Our target was an HNH endonuclease from Clostridium, or possibly one domain of it. The site was a largely hydrophobic helical surface, together with neighbouring loops and a stretch near the amino terminus. The binder was a nanobody of 125 residues, numbered here sequentially along its chain rather than by an antibody scheme.

The target sequence: MDKKCIVCGHPYPEEHHVVYRSQQSAMINCPHNKIPLCYEHHRGNKSPHMDRNLDVKYKREFQERLEYLFSIKECYLEGEVQAILMIQKKDVRKIVKTLCVVIMGDDVGYKREDIIKQAMGGRLYG

The starting nanobody: QVQLVESGGGSVQAGGSLRLSCAASGTILSIEVAGWFRQAPGKEREGVAALFTENGFRYYADSVKGRFTVSLDNAKNTVYLQMNSLKPEDTALYYCAAEITVRRSGGTNRIGIYWGQGTQVTVSA

All the structures and outcomes here were computed, and none was verified by experiment.

At the outset, the nanobody's CDR1 and framework lay against the target's Tyr68 and its neighbours. CDR2 covered the target's Leu69, Ile72 and Ile84, while CDR3 reached its Arg65, Tyr68 and amino-terminal loop. In each round, a script edited the running best, initially this starting design.

## Round 1: Asn109

We began with Asn109→Asp in CDR3, where the asparagine had no stable contact with the target. Relative to the starting design, the edit strengthened the predicted association and was carried forward. The aspartate only grazed the target's Met1, Asp2, Lys4 and Ile6. Its negative charge may have suited the nearby lysine, although no salt bridge appeared.

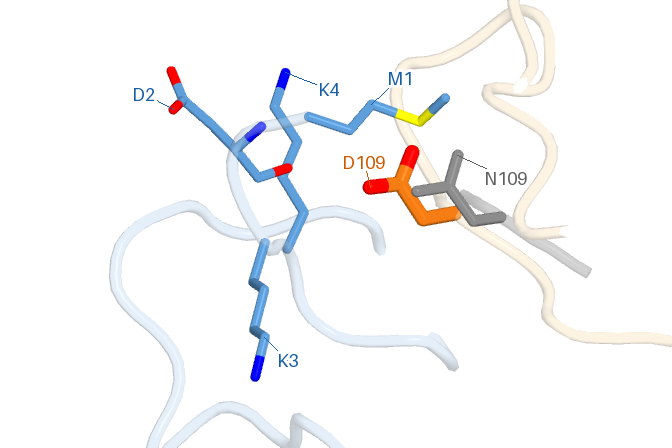
Asn109→Asp beside the target's Met1, Asp2, Lys3 and Lys4, with the old side chain gray, the new one orange and target residues blue. Throughout, dashed lines are the polar contacts of just the one model drawn; the text goes by what most predictions agree on, which may be fewer bonds.

## Round 2: Ile113

Next came Ile113→Thr, at a CDR3 residue that rested against the target's Tyr68. Following this edit, the binder was predicted to bind far more weakly, and the running best stood. The variant could not be placed reliably on the target. Threonine is branched like isoleucine, but smaller and polar, so it probably covered the aromatic ring poorly.

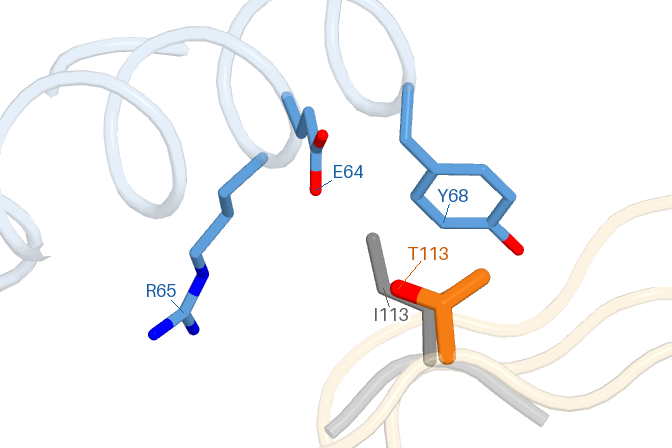
Ile113→Thr with the target's Glu64, Arg65 and Tyr68.

## Round 3: Ile113

The same isoleucine, still against the target's Tyr68, underwent Ile113→Ala. Versus the running best, this variant was predicted to bind far worse and was dropped. Again there was no trustworthy pose. Since alanine is nonpolar, threonine's hydroxyl was unlikely to be the whole story: both edits removed hydrophobic bulk.

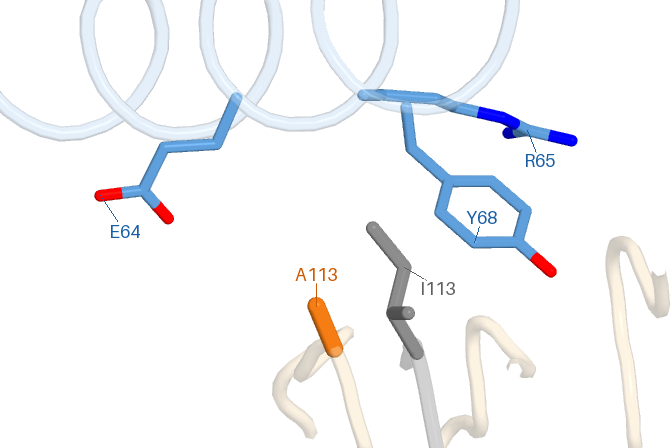
Ile113→Ala with the target's Glu64, Arg65 and Tyr68.

## Round 4: Thr108 and Arg110

This round paired Thr108→Ser with Arg110→Lys in CDR3. The threonine lay against the target's Cys8, and the arginine brushed its Ile6. Relative to the running best, the pair weakened the predicted association and was set aside. With no dependable pose, there were no new contacts to read. Both edits were chemically conservative, and this round could not separate their effects.

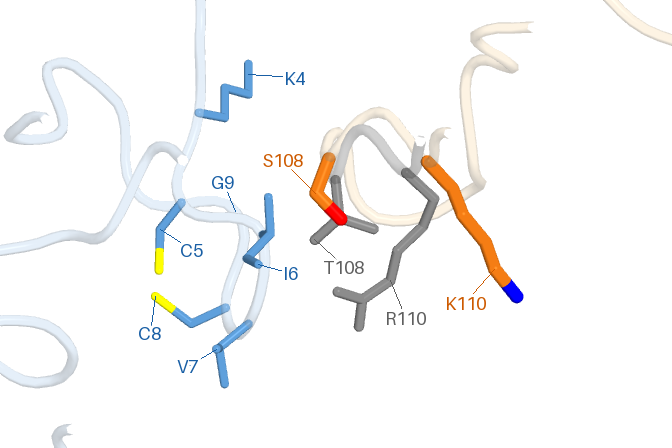
Thr108→Ser and Arg110→Lys along the target's loop from Lys4 to Gly9.

## Round 5: Val33, Glu54 and Ile111

Here Val33→Phe, Glu54→Trp and Ile111→Tyr came together, one in each CDR. The valine contacted the target's Tyr68 and Leu69, the glutamate its Met86, and the isoleucine its Arg65. Following these edits, computed binding was much weaker, so none was kept. The pose became uncertain. Large rings may have crowded surfaces that already fitted, but we could not blame any one of them.

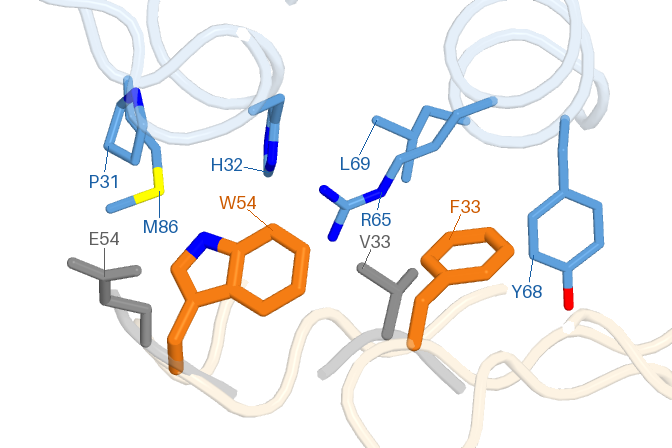
Glu54→Trp and Val33→Phe near the target's Pro31, His32, Arg65, Tyr68, Leu69 and Met86.

## Round 6: Arg110

Arg110→Lys was then tried alone, replacing the arginine that skimmed the target's Ile6. Versus the running best, the variant was expected to bind about equally well, and it was not adopted. The lysine kept the positive charge and made no lasting contact. This suggested that the arginine's light touch mattered little, and that round 4 reflected either the serine or the combination.

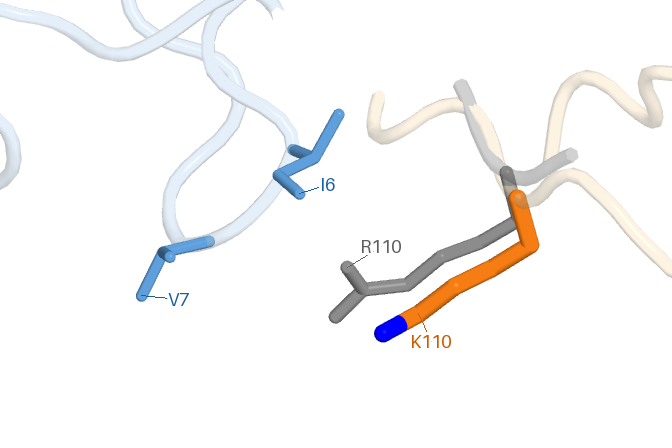
Arg110→Lys beside the target's Ile6 and Val7.

## Round 7: Leu29 and Gly35

In CDR1, Leu29→Pro was combined with Gly35→Phe. The leucine just reached the target's Met1, while the glycine made a backbone hydrogen bond to its Tyr68. Relative to the running best, these edits greatly weakened the modelled association and were discarded. No reliable placement emerged. With the backbone so near the tyrosine, there was plausibly no room for a phenyl ring, though proline could also have distorted the loop.

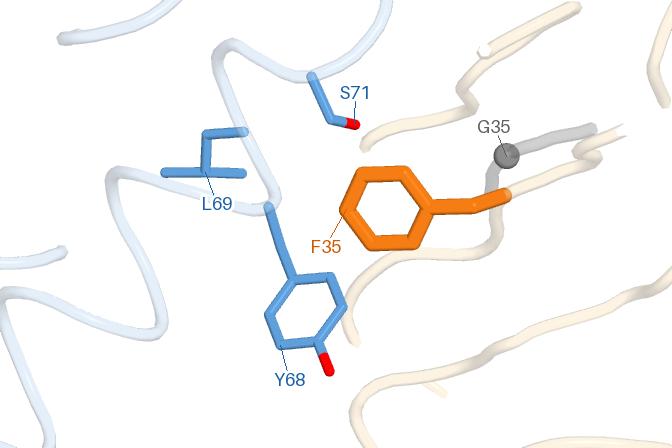
Gly35→Phe with the target's Tyr68, Leu69 and Ser71.

## Round 8: Ile28

Ile28→Asn changed a CDR1 residue in only glancing contact with the target's Met1. Following the edit, the binder was predicted to bind more weakly, and we kept the isoleucine. The asparagine had no persistent partner on the target. So faint a lost contact did not really explain the result; perhaps the isoleucine helped shape its own loop.

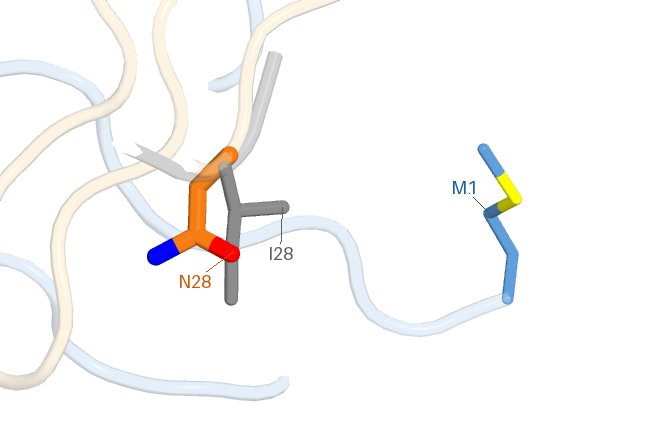
Ile28→Asn near the target's Met1.

## Round 9: Leu29, Thr108 and Ile111

This round brought Leu29→Lys, Thr108→Ser and Ile111→Leu. Beforehand, the leucine grazed the target's Met1, the threonine met its Cys8, and the isoleucine leaned on its Arg65. Versus the running best, the variant was predicted to bind better, and all three edits went forward.

The binder's Lys29 now lightly touched the target's oppositely charged Asp2, and Leu111 kept the contact with Arg65. Ser108 settled against the target's Ile6 and hydrogen-bonded to its backbone. That bond was a plausible contributor, but the same serine had been in the weaker pair of round 4. Its value may have depended on the accompanying edits, or the gain may have come from them.

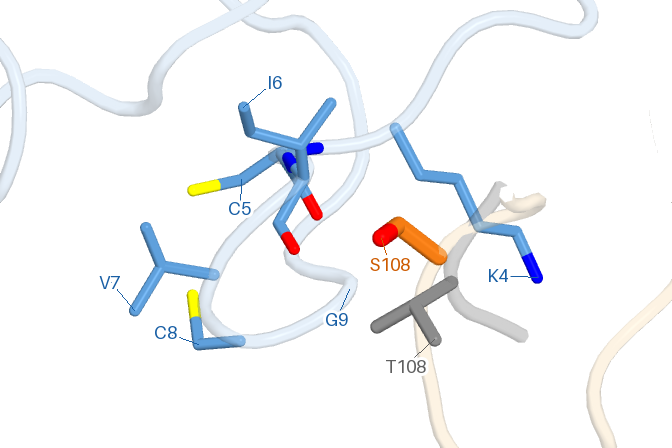
Thr108→Ser along the target's loop from Lys4 to Gly9.

## Round 10: Gly35, Asn55 and Ser108

Then came Gly35→Leu, Asn55→Tyr and Ser108→Arg. The glycine by now only brushed the target's Tyr68. The asparagine, in CDR2, hydrogen-bonded to the backbone of the target's Ala83 and contacted its Met86, while the serine bonded to the backbone of its Ile6.

Relative to the running best, the edits sharply weakened the predicted association, and none was retained. The complex could not be modelled with confidence. Every replacement was larger, so crowding and lost hydrogen bonds were both possible causes. As in round 7, a bulky residue at position 35 was a suspect that had not been tested alone.

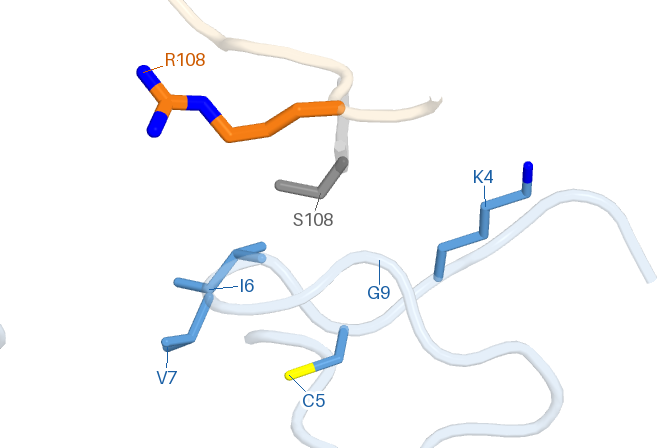
Ser108→Arg, with the variant laid onto the earlier design's pose, near the target's Lys4, Cys5, Ile6, Val7 and Gly9.

## Round 11: Glu99 and Leu111

In CDR3, Glu99→Asp was joined by Leu111→Ile, which restored the original residue. The glutamate formed a salt bridge with the target's Arg65 and lay against both it and Tyr68; the leucine also touched Arg65. Following these edits, the binder was predicted to bind more strongly and became the running best.

Both new residues preserved those contacts. Elsewhere, the binder's Asn55 lost its bond to the target's Ala83, Phe57 left the target's Ile84, and Tyr59 left its Lys73. A shorter acid might have held the salt bridge with less flexibility, but the contacts did not account for the gain, and neither edit was isolated.

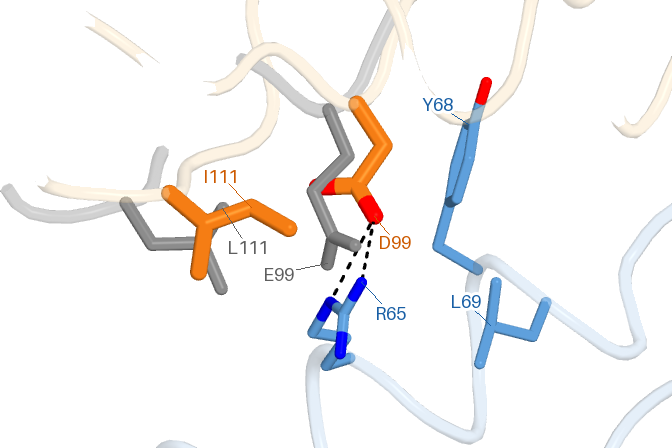
Glu99→Asp and Leu111→Ile with the target's Arg65, Tyr68 and Leu69.

## Round 12: Phe52

Phe52→Leu altered a CDR2 residue nestled against the target's Leu69 and Ile84. Versus the running best, the variant was computed to bind better, and the leucine was carried forward. It kept both hydrophobic partners. The binder's Asn55 regained its bond to the backbone of the target's Ala83 and touched Met86, while Phe57 took over from Tyr59 against the target's Glu80. The smaller side chain probably let the rest of CDR2 settle more comfortably.

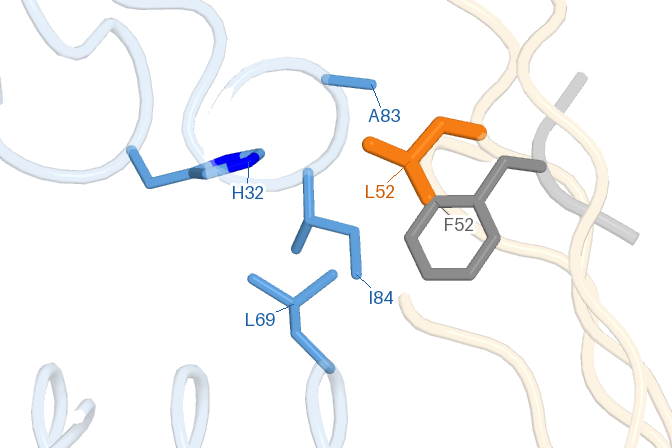
Phe52→Leu among the target's His32, Leu69, Ala83 and Ile84.

## Round 13: Gly107

Gly107→Arg added a long, charged side chain where CDR3 skirted the target's Lys4 and Gly9. Relative to the running best, it left the predicted association essentially unaltered and was not kept. The arginine merely brushed the target's Val7 and Gly9, although the binder's Tyr59 gained packing with the target's Leu69, and Asp99 with its Arg65. This position apparently had room to spare but offered the charge no partner.

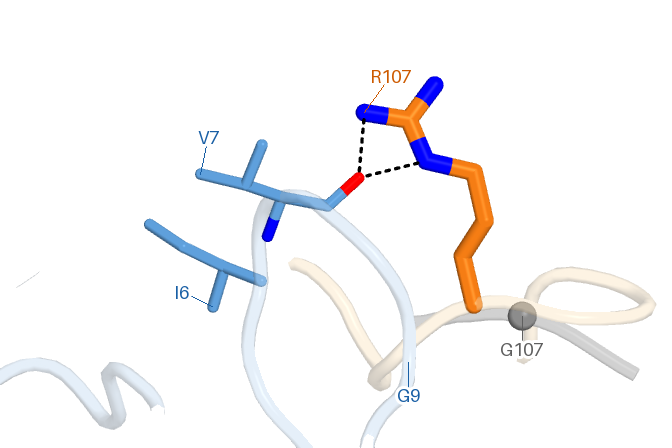
Gly107→Arg near the target's Ile6, Val7 and Gly9.

## Round 14: Ile111

Ile111→Phe replaced the isoleucine lying against the target's Arg65. Following the edit, the binder was expected to bind about as strongly as before, so the running best remained. The ring gave up Arg65 and only grazed the target's Ile35, and the binder's Leu52 lost touch with the target's Leu69. Position 111 thus seemed tolerant, hinting that the other edits had mattered more in round 5.

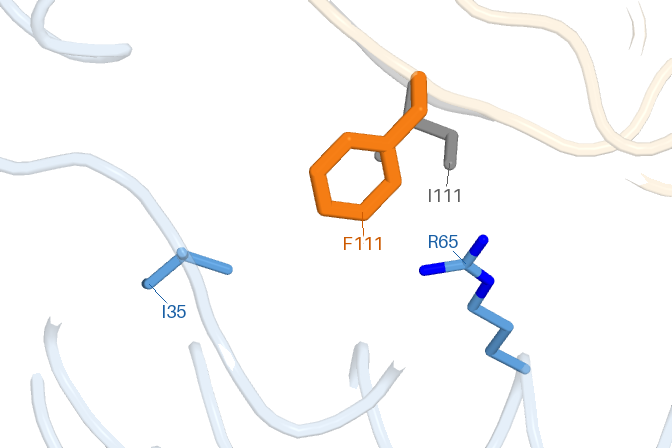
Ile111→Phe with the target's Ile35 and Arg65.

## Round 15: Ala50

Ala50→Ile enlarged a CDR2 residue that touched the target's Ile72. Versus the running best, the variant was predicted to bind about equally well and was not taken up. The isoleucine reached the target's Tyr68 and Leu69 as well as Ile72. The binder's Lys29 gained a hydrogen bond to the backbone of the target's Asp2, and Tyr59 gained packing with the target's Leu69, but Leu52 lost that same partner. The extra bulk may mostly have redistributed the packing.

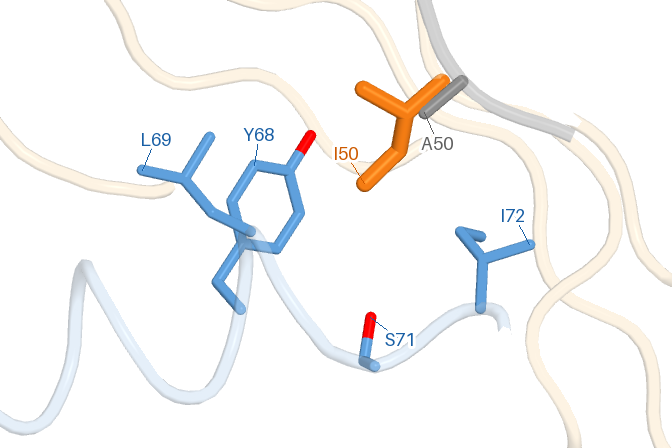
Ala50→Ile with the target's Tyr68, Leu69, Ser71 and Ile72.

## Round 16: Leu52, Tyr59 and Ile113

This round combined Leu52→Ile, Tyr59→Phe and Ile113→Leu. The leucine contacted the target's Leu69 and Ile84, and the isoleucine its Tyr68. The tyrosine hydrogen-bonded to the backbone of the target's Leu69 while lying against Ile72, Tyr76 and Ile84. Relative to the running best, the edits greatly weakened the predicted association and were dropped.

The binder's Phe59 kept its packing but, lacking a hydroxyl, lost the hydrogen bond. Ile52 held only the target's Ile84, while Leu113 still met Tyr68. The binder's Asn55 and Phe57 lost the target's Met86 and Ile84, respectively, and Ser108 gained its Lys4. The missing hydroxyl was a likely cause, since losing the Leu69 contact at position 52 had been tolerated in rounds 14 and 15, but no variant isolated it.

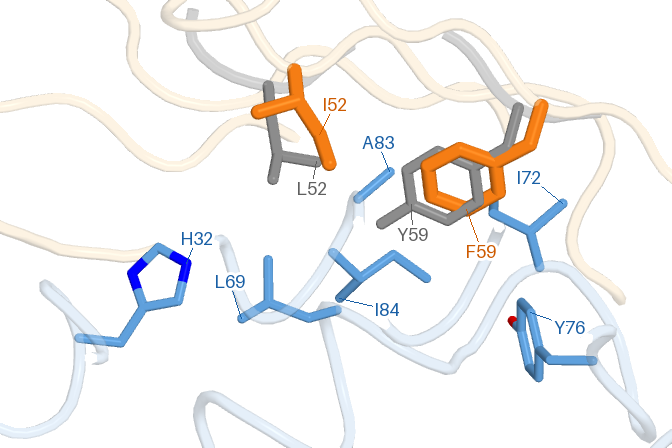
Tyr59→Phe and Leu52→Ile among the target's His32, Leu69, Ile72, Tyr76, Ala83 and Ile84.

## The design and its target

The overall best came from round 12, carrying Leu29→Lys, Phe52→Leu, Glu99→Asp, Thr108→Ser and Asn109→Asp. It was predicted to bind far better than the start, with a confidently modelled interface in which the binder's Lys29 formed a salt bridge with the target's Asp2.

Its sequence: QVQLVESGGGSVQAGGSLRLSCAASGTIKSIEVAGWFRQAPGKEREGVAALLTENGFRYYADSVKGRFTVSLDNAKNTVYLQMNSLKPEDTALYYCAADITVRRSGGSDRIGIYWGQGTQVTVSA

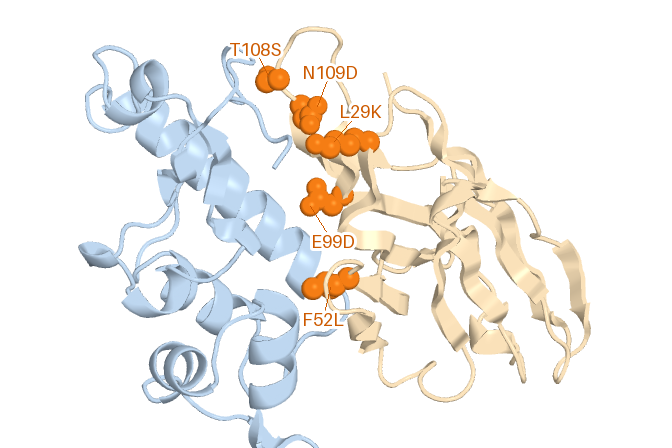
The whole final complex, with the target pale blue, the binder pale orange and side chains that differ from the start as orange spheres.

So what did this target want? The predictions favored close hydrophobic cover of its Tyr68, Leu69, Ile72 and Ile84. The binder supplied this through Val33, Phe37, Phe57, a leucine in preference to phenylalanine at 52, and above all Ile113, where smaller residues were very costly. Its backbone at Gly35 and Ala97 also hydrogen-bonded to the target's Tyr68.

Around that core, the favored design placed an acid at 99 against the target's Arg65, a lysine at 29 against its Asp2, and an aspartate at 109 near its amino terminus. The binder's Tyr59, Asn55 and Ser108 offered hydrogen bonds to the target's backbone at Leu69, Ala83 and Ile6. Binder positions 50, 107, 110 and 111 tolerated the single edits tried, without gain.

The predictions argued against shrinking the binder's Ile113 or making Ile28 polar. More tentatively, because those edits came in groups, they favored keeping the hydroxyl of Tyr59 and avoiding bulky replacements at binder positions 33, 35, 54, 55 and 108.